# Mutating a helical minibinder against a STAS domain protein

The target was a STAS domain-containing protein from an unclassified Candidatus Rokubacteria bacterium, possibly one domain of it: MPWTLEPGRDAVRLTLSEQVDVVEAADLHRVLTELVHDRRGVAIDMSACAAIDCTTLQLLLAFRHARASGGASTTVTVAPGPVADTLRRLGLQALIGARA

The starting binder had 94 residues: SGPEYVIFDDDFIKWFEENYKEFKKAYPDRDSSLPKKLLELLKKHNKAFREYVENPDDEKLEEEVYRLDKELDSIMSIDDDSLEKFFEIIAKNF

Here is the predicted structure of the unmutated complex.
């Protein structure tokens, strides 16, 4: 599986694998759609991701935007490196739950 | 009903369009060709991906999304001042 889902009492953790390309992004879209109205907080862990493509980036932006409309928390964790650098260059640090 | 597309809905693209309009107002004399191309590619990608998730076995749609990803990755990698200013506006409004 390109991701694992760990549902908890107060939060859901979604951990992405090292690579998420177009096929995996369609599966990711499905799980994010199921989570978009979940009342629990959602934590997306991308610390294993070596890179982020535009499909995955747009999914995360849209997911966070939709969840913010409902007031439910969404955090995204990235490791230092290429993904974090991409988000910073694009001015999308706010997607990350904690600022550098 | 069908809120299944909320992640890639038209309001998300409309938001990018509004940021592009704000960029043009803030920097009317800057070359806007790369920010404009980025917006147009984002629109094409959004449409292609929405169709793909409805038909995930369609290899033609899969290839189209992949091709648009490559074009988007290429343009986002360009070190360009107008792109940086556009991204600053997006970040401010995010």
């Amino acid at each position: 599986m390109p991701w694992t889902l760990e549902p908890g009492r107060d939060a859901v953790r979604l951990t992405l694998s090292e690579q998420v390309d177009v096929v995996e992004a369609a599966d990711l879209h499905r799980v994010l759609t199921e989570l978009v109205h979940d009342r629990r907080g959602v934590a997306i862990d991308m610390s294993a991701c070596a890179a982020i493509d535009c499909t995955t980036l747009q999914l995360l932006l849209a997911f966070r935007h939709a969840r913010a409309s409902g007031g439910a928390s969404t955090t995204v964790t990235v490791a230092p490196g290429p993904v974090a650098d991409t988000l910073r260059r694009l001015g999308l640090q706010a997607l990350i739950g904690a600022r550098a | 009903s069908g809120p299944e597309y909320v992640i890639f809905d038209d309001d998300f693209i409309k938001w990018f369009e509004e940021n592009y309009k704000e960029f043009k107002k803030a920097y009317p004399d800057r070359d806007s060709s790369l920010p404009k191309k980025l917006l147009e590619l984002l629109k094409k990608h959004n449409k292609a991906f929405r169709e793909y998730v409805e038909n995930p076995d369609d290899e033609k749609l899969e290839e189209e999304v992949y091709r648009l990803d490559k074009e988007l990755d290429s343009i986002m990698s360009i070190d360009d001042d107008s792109l940086e200013k556009f991204f600053e506006i997006i970040a401010k409004n995010f």

The site was mostly helical. On the target, it ran from Val22 through a largely hydrophobic patch around Leu32, Leu59, Ala62 and Phe63, past the polar Asp53, Thr55 and Gln58, to an edge formed by Arg89, Leu90 and Leu92.

Every structure and binding verdict here came from computation, with no experiment behind it. Each design was made from, and compared with, the best one so far, which I call the baseline. Mutations are always in the binder.

## The polar centre and the Leu90 edge

Design 1 changed histidine 45 to tyrosine, tyrosine 52 to lysine and aspartate 73 to glutamate. Predicted call: much weaker binding. In helix 2, His45 had hydrogen bonded to target Thr55 and Gln58, and Tyr52 had rested on target Val22 and Ala26; Asp73 in helix 3 was peripheral. The variant could not be placed reliably, so the cause stayed unclear.

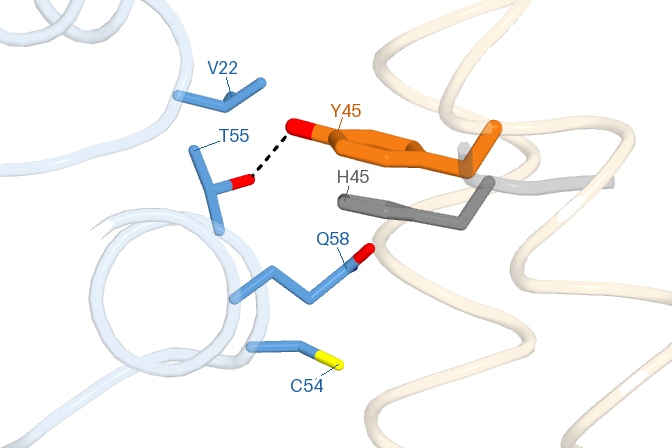
Histidine 45 to tyrosine near target Val22, Cys54, Thr55 and Gln58, with the old side chain gray, the new one orange and target residues blue. These views use one predicted model apiece and draw its polar contacts as dashes; the text goes by what most predictions agree on, which may be fewer bonds.

Design 2 tried phenylalanine 12 to valine, methionine 76 to isoleucine and phenylalanine 87 to isoleucine: a predicted wash. In helix 1, Val12 lost the hold Phe12 had on target Leu61 and Ala62. Both isoleucines, in helices 3 and 4, still met target Leu90, suggesting that this edge accepted different hydrophobic shapes. The baseline stayed.

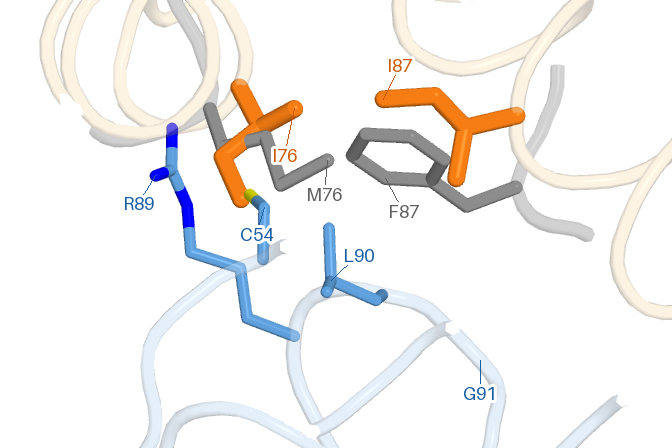
Methionine 76 and phenylalanine 87, each to isoleucine, beside target Cys54, Arg89, Leu90 and Gly91.

Design 3, with aspartate 9 to leucine and phenylalanine 94 to asparagine, was predicted to be a stronger binder than the baseline. Asp9 in helix 1 had made no lasting contact, whereas Leu9 reached target His29 and Leu59, plausibly a better match for that greasy surface. At the C-terminus, Asn94 touched target Leu92 in place of the phenylalanine's contacts with Leu61, Arg64, Ala94 and Leu95. Neither mutation was tested alone, and both were carried forward.

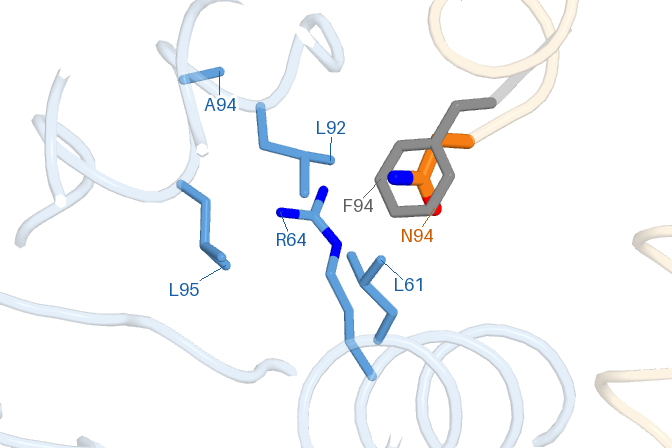
Phenylalanine 94 to asparagine among target Leu61, Arg64, Leu92, Ala94 and Leu95.

Design 4, with aspartate 11 to asparagine, serine 77 to aspartate and phenylalanine 87 to tyrosine, was predicted to bind less tightly than the baseline. Position 11 in helix 1 still only grazed target His65. Asp77 in helix 3 made a backbone hydrogen bond to target Arg89, while Tyr87 kept Leu90 but lost its packing against that arginine. These small shifts did not clearly explain the decline.

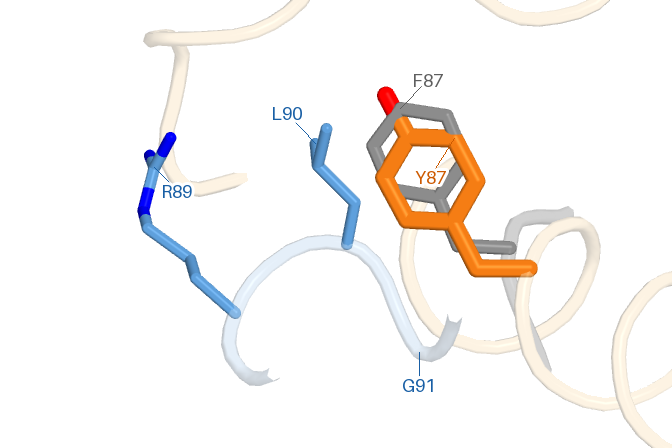
Phenylalanine 87 to tyrosine beside target Arg89, Leu90 and Gly91.

## Helix 1 and the hydrophobic patch

Design 5 changed tyrosine 5 to tryptophan, leucine 9 to valine and phenylalanine 49 to leucine, and predicted affinity fell sharply. Tyr5, early in helix 1, had touched target Thr33. The tryptophan spread across the hydrophobic patch, the pose shifted, and Val9 met target Gln58 instead of His29 and Leu59. In helix 2, Leu49 kept target Thr55 but gave up Ala25, Ala26 and His29. Those losses may have outweighed anything the larger ring offered.

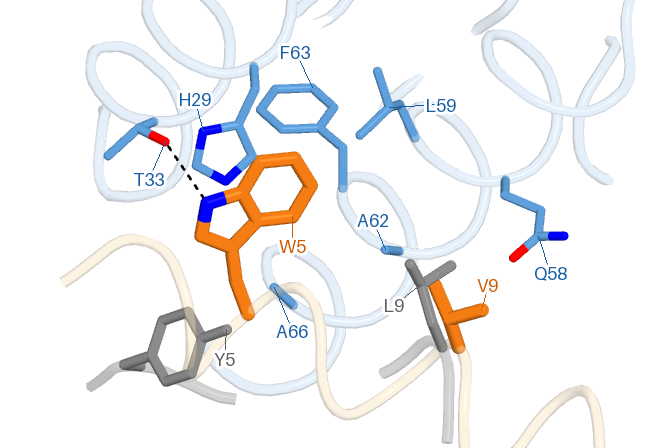
Tyrosine 5 to tryptophan and leucine 9 to valine, old binder overlaid on the new pose, with target His29, Thr33, Gln58, Leu59, Ala62, Phe63 and Ala66.

Design 6 looked at glutamate 4 to leucine alone. Predicted call: reduced binding. This N-terminal loop residue went from brushing target His37 to brushing Thr33, and binder Ala91 lost touch with target Gly91. The leucine found little to bury itself against, which may be why it did not suit.

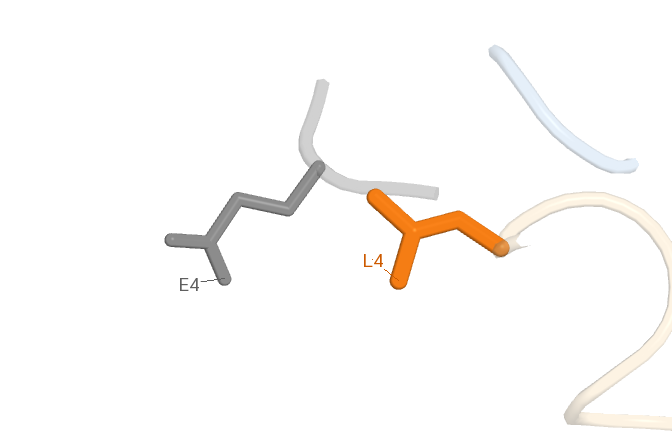
Glutamate 4 to leucine, old binder overlaid on the new pose, with no target residue close enough to draw.

Design 7 tried phenylalanine 8 to alanine, histidine 45 to aspartate and methionine 76 to isoleucine: a predicted improvement. Phe8 in helix 1 had covered much of the target's hydrophobic patch, while Ala8 hardly reached Ala62. Asp45 retained the hydrogen bonds to target Thr55 and Gln58, and Ile76 retained the contacts with Arg89 and Leu90. Elsewhere, binder Asn46 gained a hydrogen bond to target Gln58, and binder Glu84 a salt bridge to target Arg89. Better seating of the polar centre may have repaid the lost ring, though no mutation could be credited separately. All three entered the baseline.

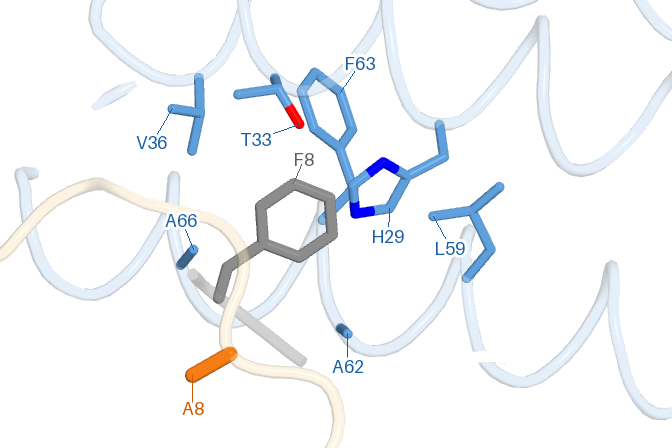
Phenylalanine 8 to alanine facing target His29, Thr33, Val36, Leu59, Ala62, Phe63 and Ala66.

## Around target Thr55 and the flanking contacts

Design 8, with leucine 42 to glutamine, valine 65 to tyrosine and asparagine 94 to serine, was modelled as a far weaker binder than the baseline. Leu42 in helix 2 had leaned on target Gln58, and Val65 in helix 3 on Val22 and Thr55. Asn94 had hydrogen bonded to target Arg64 and the Gly91 backbone. Crowding by the tyrosine was conceivable, but no trustworthy pose emerged to check it.

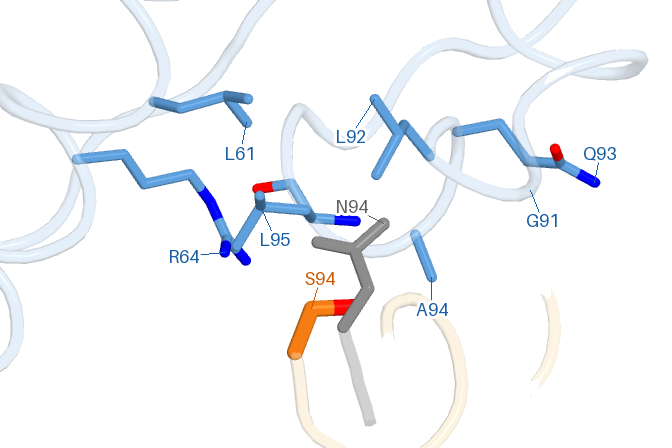
Asparagine 94 to serine near target Leu61, Arg64 and Gly91 through Leu95.

Design 9, with only aspartate 69 to methionine, was expected to bind far less tightly than the baseline. Asp69 in helix 3 sat near the like charge of target Asp53, but it hydrogen bonded to both the side chain and backbone of Thr55. Methionine merely lay against target Val22 and Thr55, and binder Asp45 also lost its bond to Gln58. The hydrogen bonds apparently mattered more than relief from repulsion.

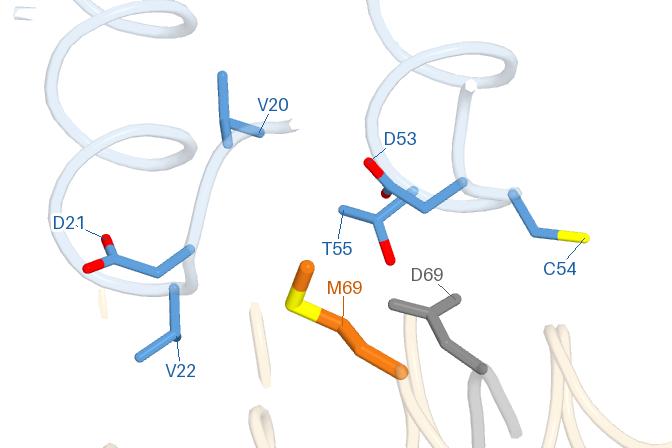
Aspartate 69 to methionine beside target Val20, Asp21, Val22, Asp53, Cys54 and Thr55.

Design 10 changed aspartate 45 to asparagine, aspartate 69 to asparagine and isoleucine 90 to valine, and predicted affinity dropped. Both asparagines preserved the hydrogen bonding, and Asn69 added a bond to the target's Cys54 backbone. In helix 4, however, the shorter Val90 scarcely reached target Leu92, and binder Leu42 and Val65 lost contacts with Gln58 and Thr55 respectively. Looser packing was one possible cause.

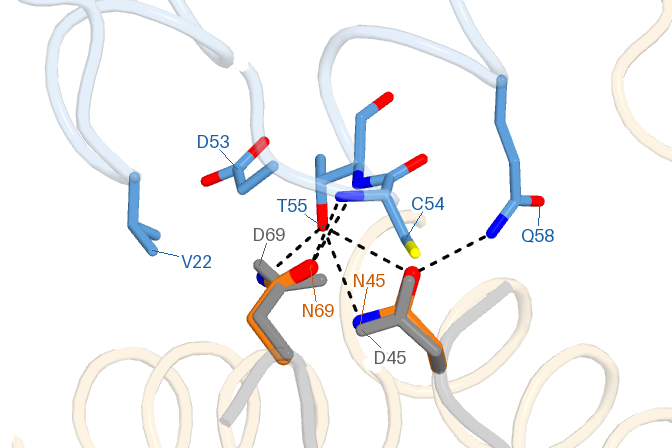
Aspartates 45 and 69, each to asparagine, with target Val22, Asp53, Cys54, Thr55 and Gln58.

Design 11 looked at tryptophan 15 to isoleucine, tyrosine 66 to lysine and phenylalanine 87 to isoleucine. Predicted call: little change. Position 15 in helix 1 remained marginal. Lys66 in helix 3 still touched target Val22, presumably through its carbon chain, and Ile87 still met Arg89 and Leu90. Backbone bonds to Arg89 disappeared, perhaps offset by new packing from binder Phe12 and Phe16. The baseline was kept.

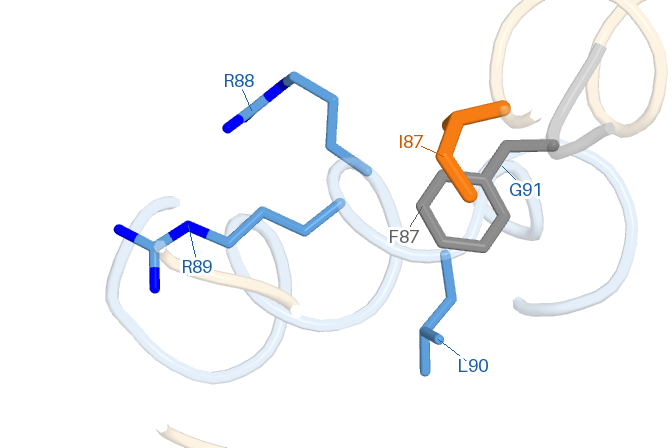
Phenylalanine 87 to isoleucine beside target Arg88, Arg89, Leu90 and Gly91.

Design 12 tried tyrosine 5 to histidine and aspartate 69 to tyrosine: a severe impairment, as modelled. His5 left target His37 and only skimmed Thr33 and Val36. Tyr69 lay against target Asp53 with no hydrogen bonds to Thr55. That echoed the methionine result, though the histidine may have contributed.

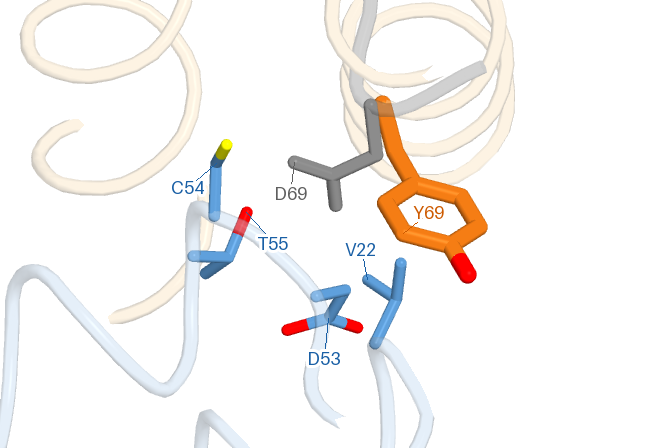
Aspartate 69 to tyrosine near target Val22, Asp53, Cys54 and Thr55.

Design 13, with alanine 8 to lysine, leucine 42 to isoleucine and aspartate 45 to glutamate, was predicted to be a much weaker binder than the baseline. Lys8, like the alanine, only grazed target Ala62. Ile42 lost target Gln58, and Glu45 bonded to Thr55 but no longer to Gln58. The extra methylene and altered branching may have spoiled the fit around that glutamine.

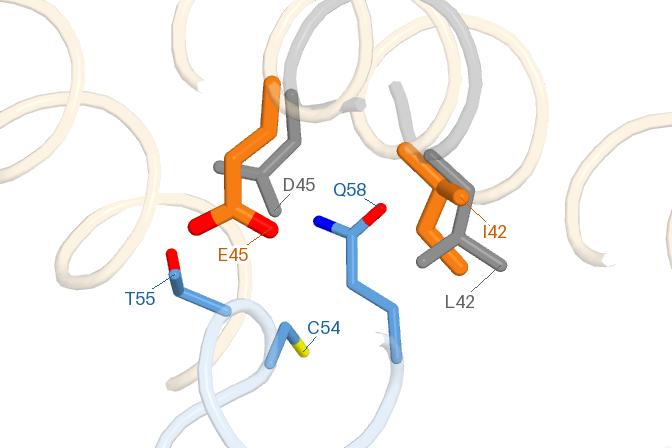
Aspartate 45 to glutamate and leucine 42 to isoleucine, with target Cys54, Thr55 and Gln58.

Design 14, with valine 6 to leucine and leucine 72 to isoleucine, was computed to bind much less tightly than the baseline. Position 6 in helix 1 had no stable target contact either way, and position 72 in helix 3 still touched target Cys54. Binder Leu42 lost target Gln58 and binder Asn94 lost Arg64, but the contacts did not really explain so large a drop.

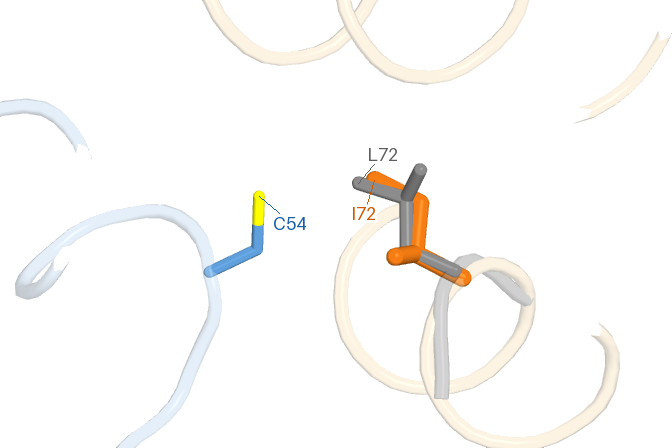
Leucine 72 to isoleucine beside target Cys54.

Design 15 changed phenylalanine 49 to threonine, aspartate 69 to glutamine and asparagine 94 to tryptophan, at a heavy cost in predicted affinity. Gln69 kept the bonds to target Thr55, while Trp94 traded hydrogen bonds for packing on target Leu61, Leu92 and Ala94. Thr49 could not reach target Ala25, Ala26 or His29, just as leucine could not. That made the missing ring a suspect, though it was never removed alone.

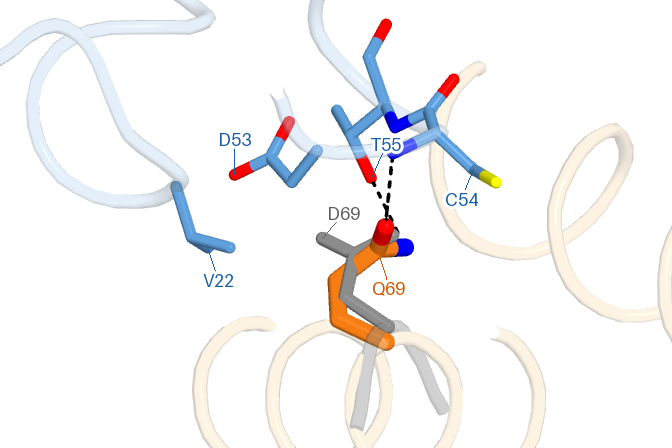
Aspartate 69 to glutamine near target Val22, Asp53, Cys54 and Thr55.

## From the N-terminus across to helix 3

Design 16 looked at tyrosine 5 to leucine alone. Predicted call: enhanced binding. Tyr5 had sat at the rim against target His37, whereas Leu5 settled among His29, Leu32, Leu59, Ala62 and Phe63, much of the surface once covered by binder Phe8. Binder Pro3 gained target Ala66, and Glu4 hydrogen bonded to His37. A compact nonpolar side chain seemed to suit this hollow. Tryptophan had reached it too, but with Phe8 still present and other mutations alongside. Leu5 joined the baseline.

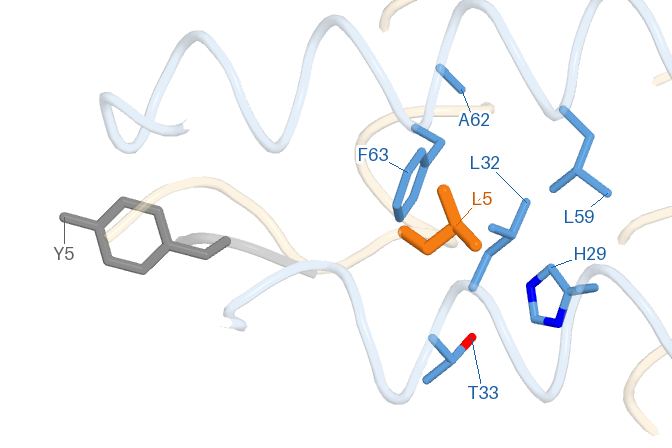
Tyrosine 5 to leucine, old binder overlaid on the new pose, with target His29, Leu32, Thr33, Leu59, Ala62 and Phe63.

Design 17 tried leucine 39 to alanine: a predicted wash. This helix 2 position had no persistent target contact with either side chain, which fitted the result. The mutation was not kept.

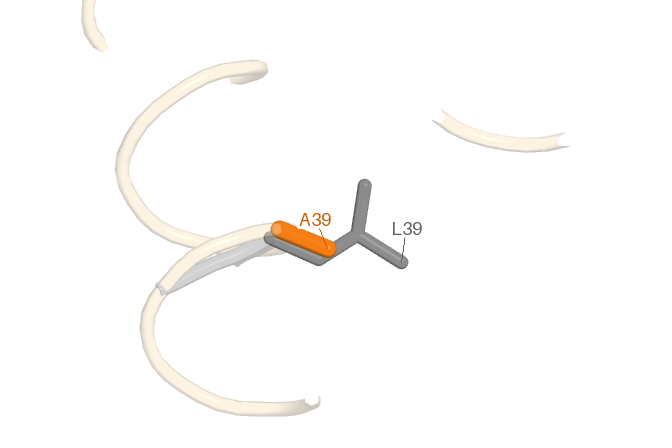
Leucine 39 to alanine, with no target residue near enough to draw.

Design 18, with phenylalanine 16 to tyrosine, glutamate 62 to lysine and tyrosine 66 to lysine, was modelled as a far weaker binder than the baseline. Tyr16 in helix 1 newly brushed target Leu90 and Leu92. In helix 3, both lysines touched target Val22, but position 62 lost Val23. Since Lys66 had been tolerated in design 11, the charge reversal, the paired lysines or the added hydroxyl seemed likelier causes.

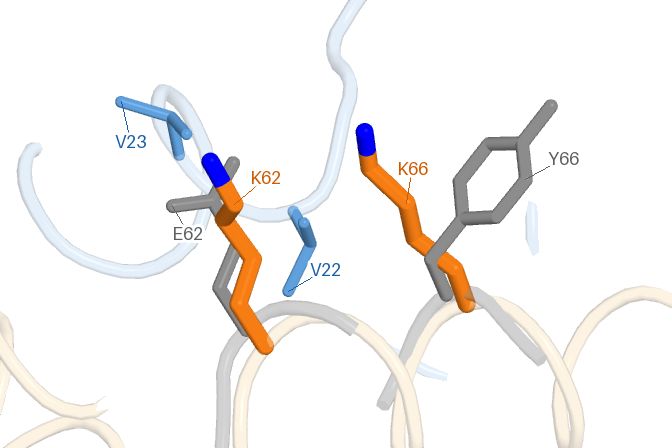
Glutamate 62 and tyrosine 66, each to lysine, beside target Val22 and Val23.

Design 19, with lysine 36 to glutamate, aspartate 69 to asparagine and phenylalanine 87 to isoleucine, was expected to bind about as well as the baseline. Position 36 in helix 2 stayed off the interface. Asn69 kept the bonds to target Thr55 without the like-charge pairing, and Ile87 kept Arg89 and Leu90, although backbone bonds to Arg89 were lost. This suggested that asparagine was an acceptable substitute at 69, but the baseline stood.

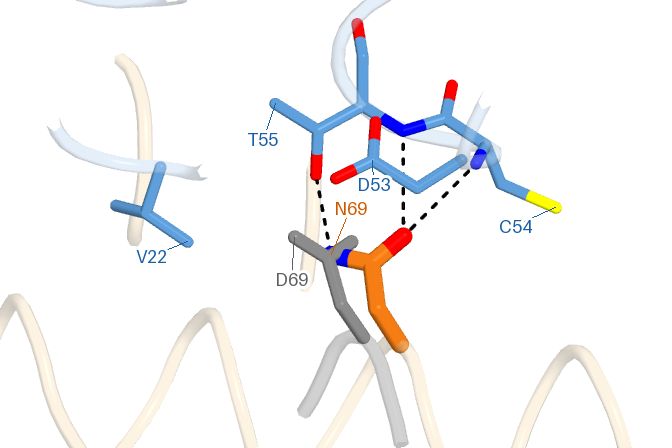
Aspartate 69 to asparagine near target Val22, Asp53, Cys54 and Thr55.

## What the target wanted from a binder

The best overall was design 16, predicted to bind far better than the start, with a confidently modelled interface: SGPELVIALDDFIKWFEENYKEFKKAYPDRDSSLPKKLLELLKKDNKAFREYVENPDDEKLEEEVYRLDKELDSIISIDDDSLEKFFEIIAKNN

It carried tyrosine 5 to leucine, phenylalanine 8 to alanine, aspartate 9 to leucine, histidine 45 to aspartate, methionine 76 to isoleucine and phenylalanine 94 to asparagine.

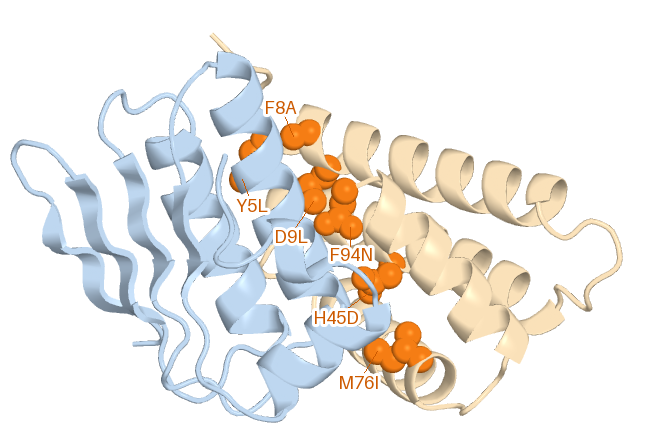
The final complex, target pale blue and binder pale orange, with side chains that differ from the start as orange spheres.

The predictions favored a leucine at binder position 5 in the hollow around target Leu32, Leu59 and Phe63, accompanied by a small residue at 8 and leucine at 9. At the centre, they favored short hydrogen-bonding side chains: Asp45 and Asn46 toward target Gln58, with Asp45 and aspartate or asparagine at 69 holding Thr55. Phe49 spanned target Ala25, Ala26 and His29, and both designs that shrank it fared much worse.

The Leu90 edge was more forgiving, taking methionine or isoleucine at binder position 76 and phenylalanine or isoleucine at 87, with Glu84 paired to target Arg89.

The clearest thing to avoid was trading the hydrogen bonds at 69 for hydrophobic bulk, followed by a leucine at exposed position 4. On evidence from combined mutations only, the predictions also argued against tyrosine or glutamate at 45, lysines at both 62 and 66, and replacing Leu42, Val65 or Leu72.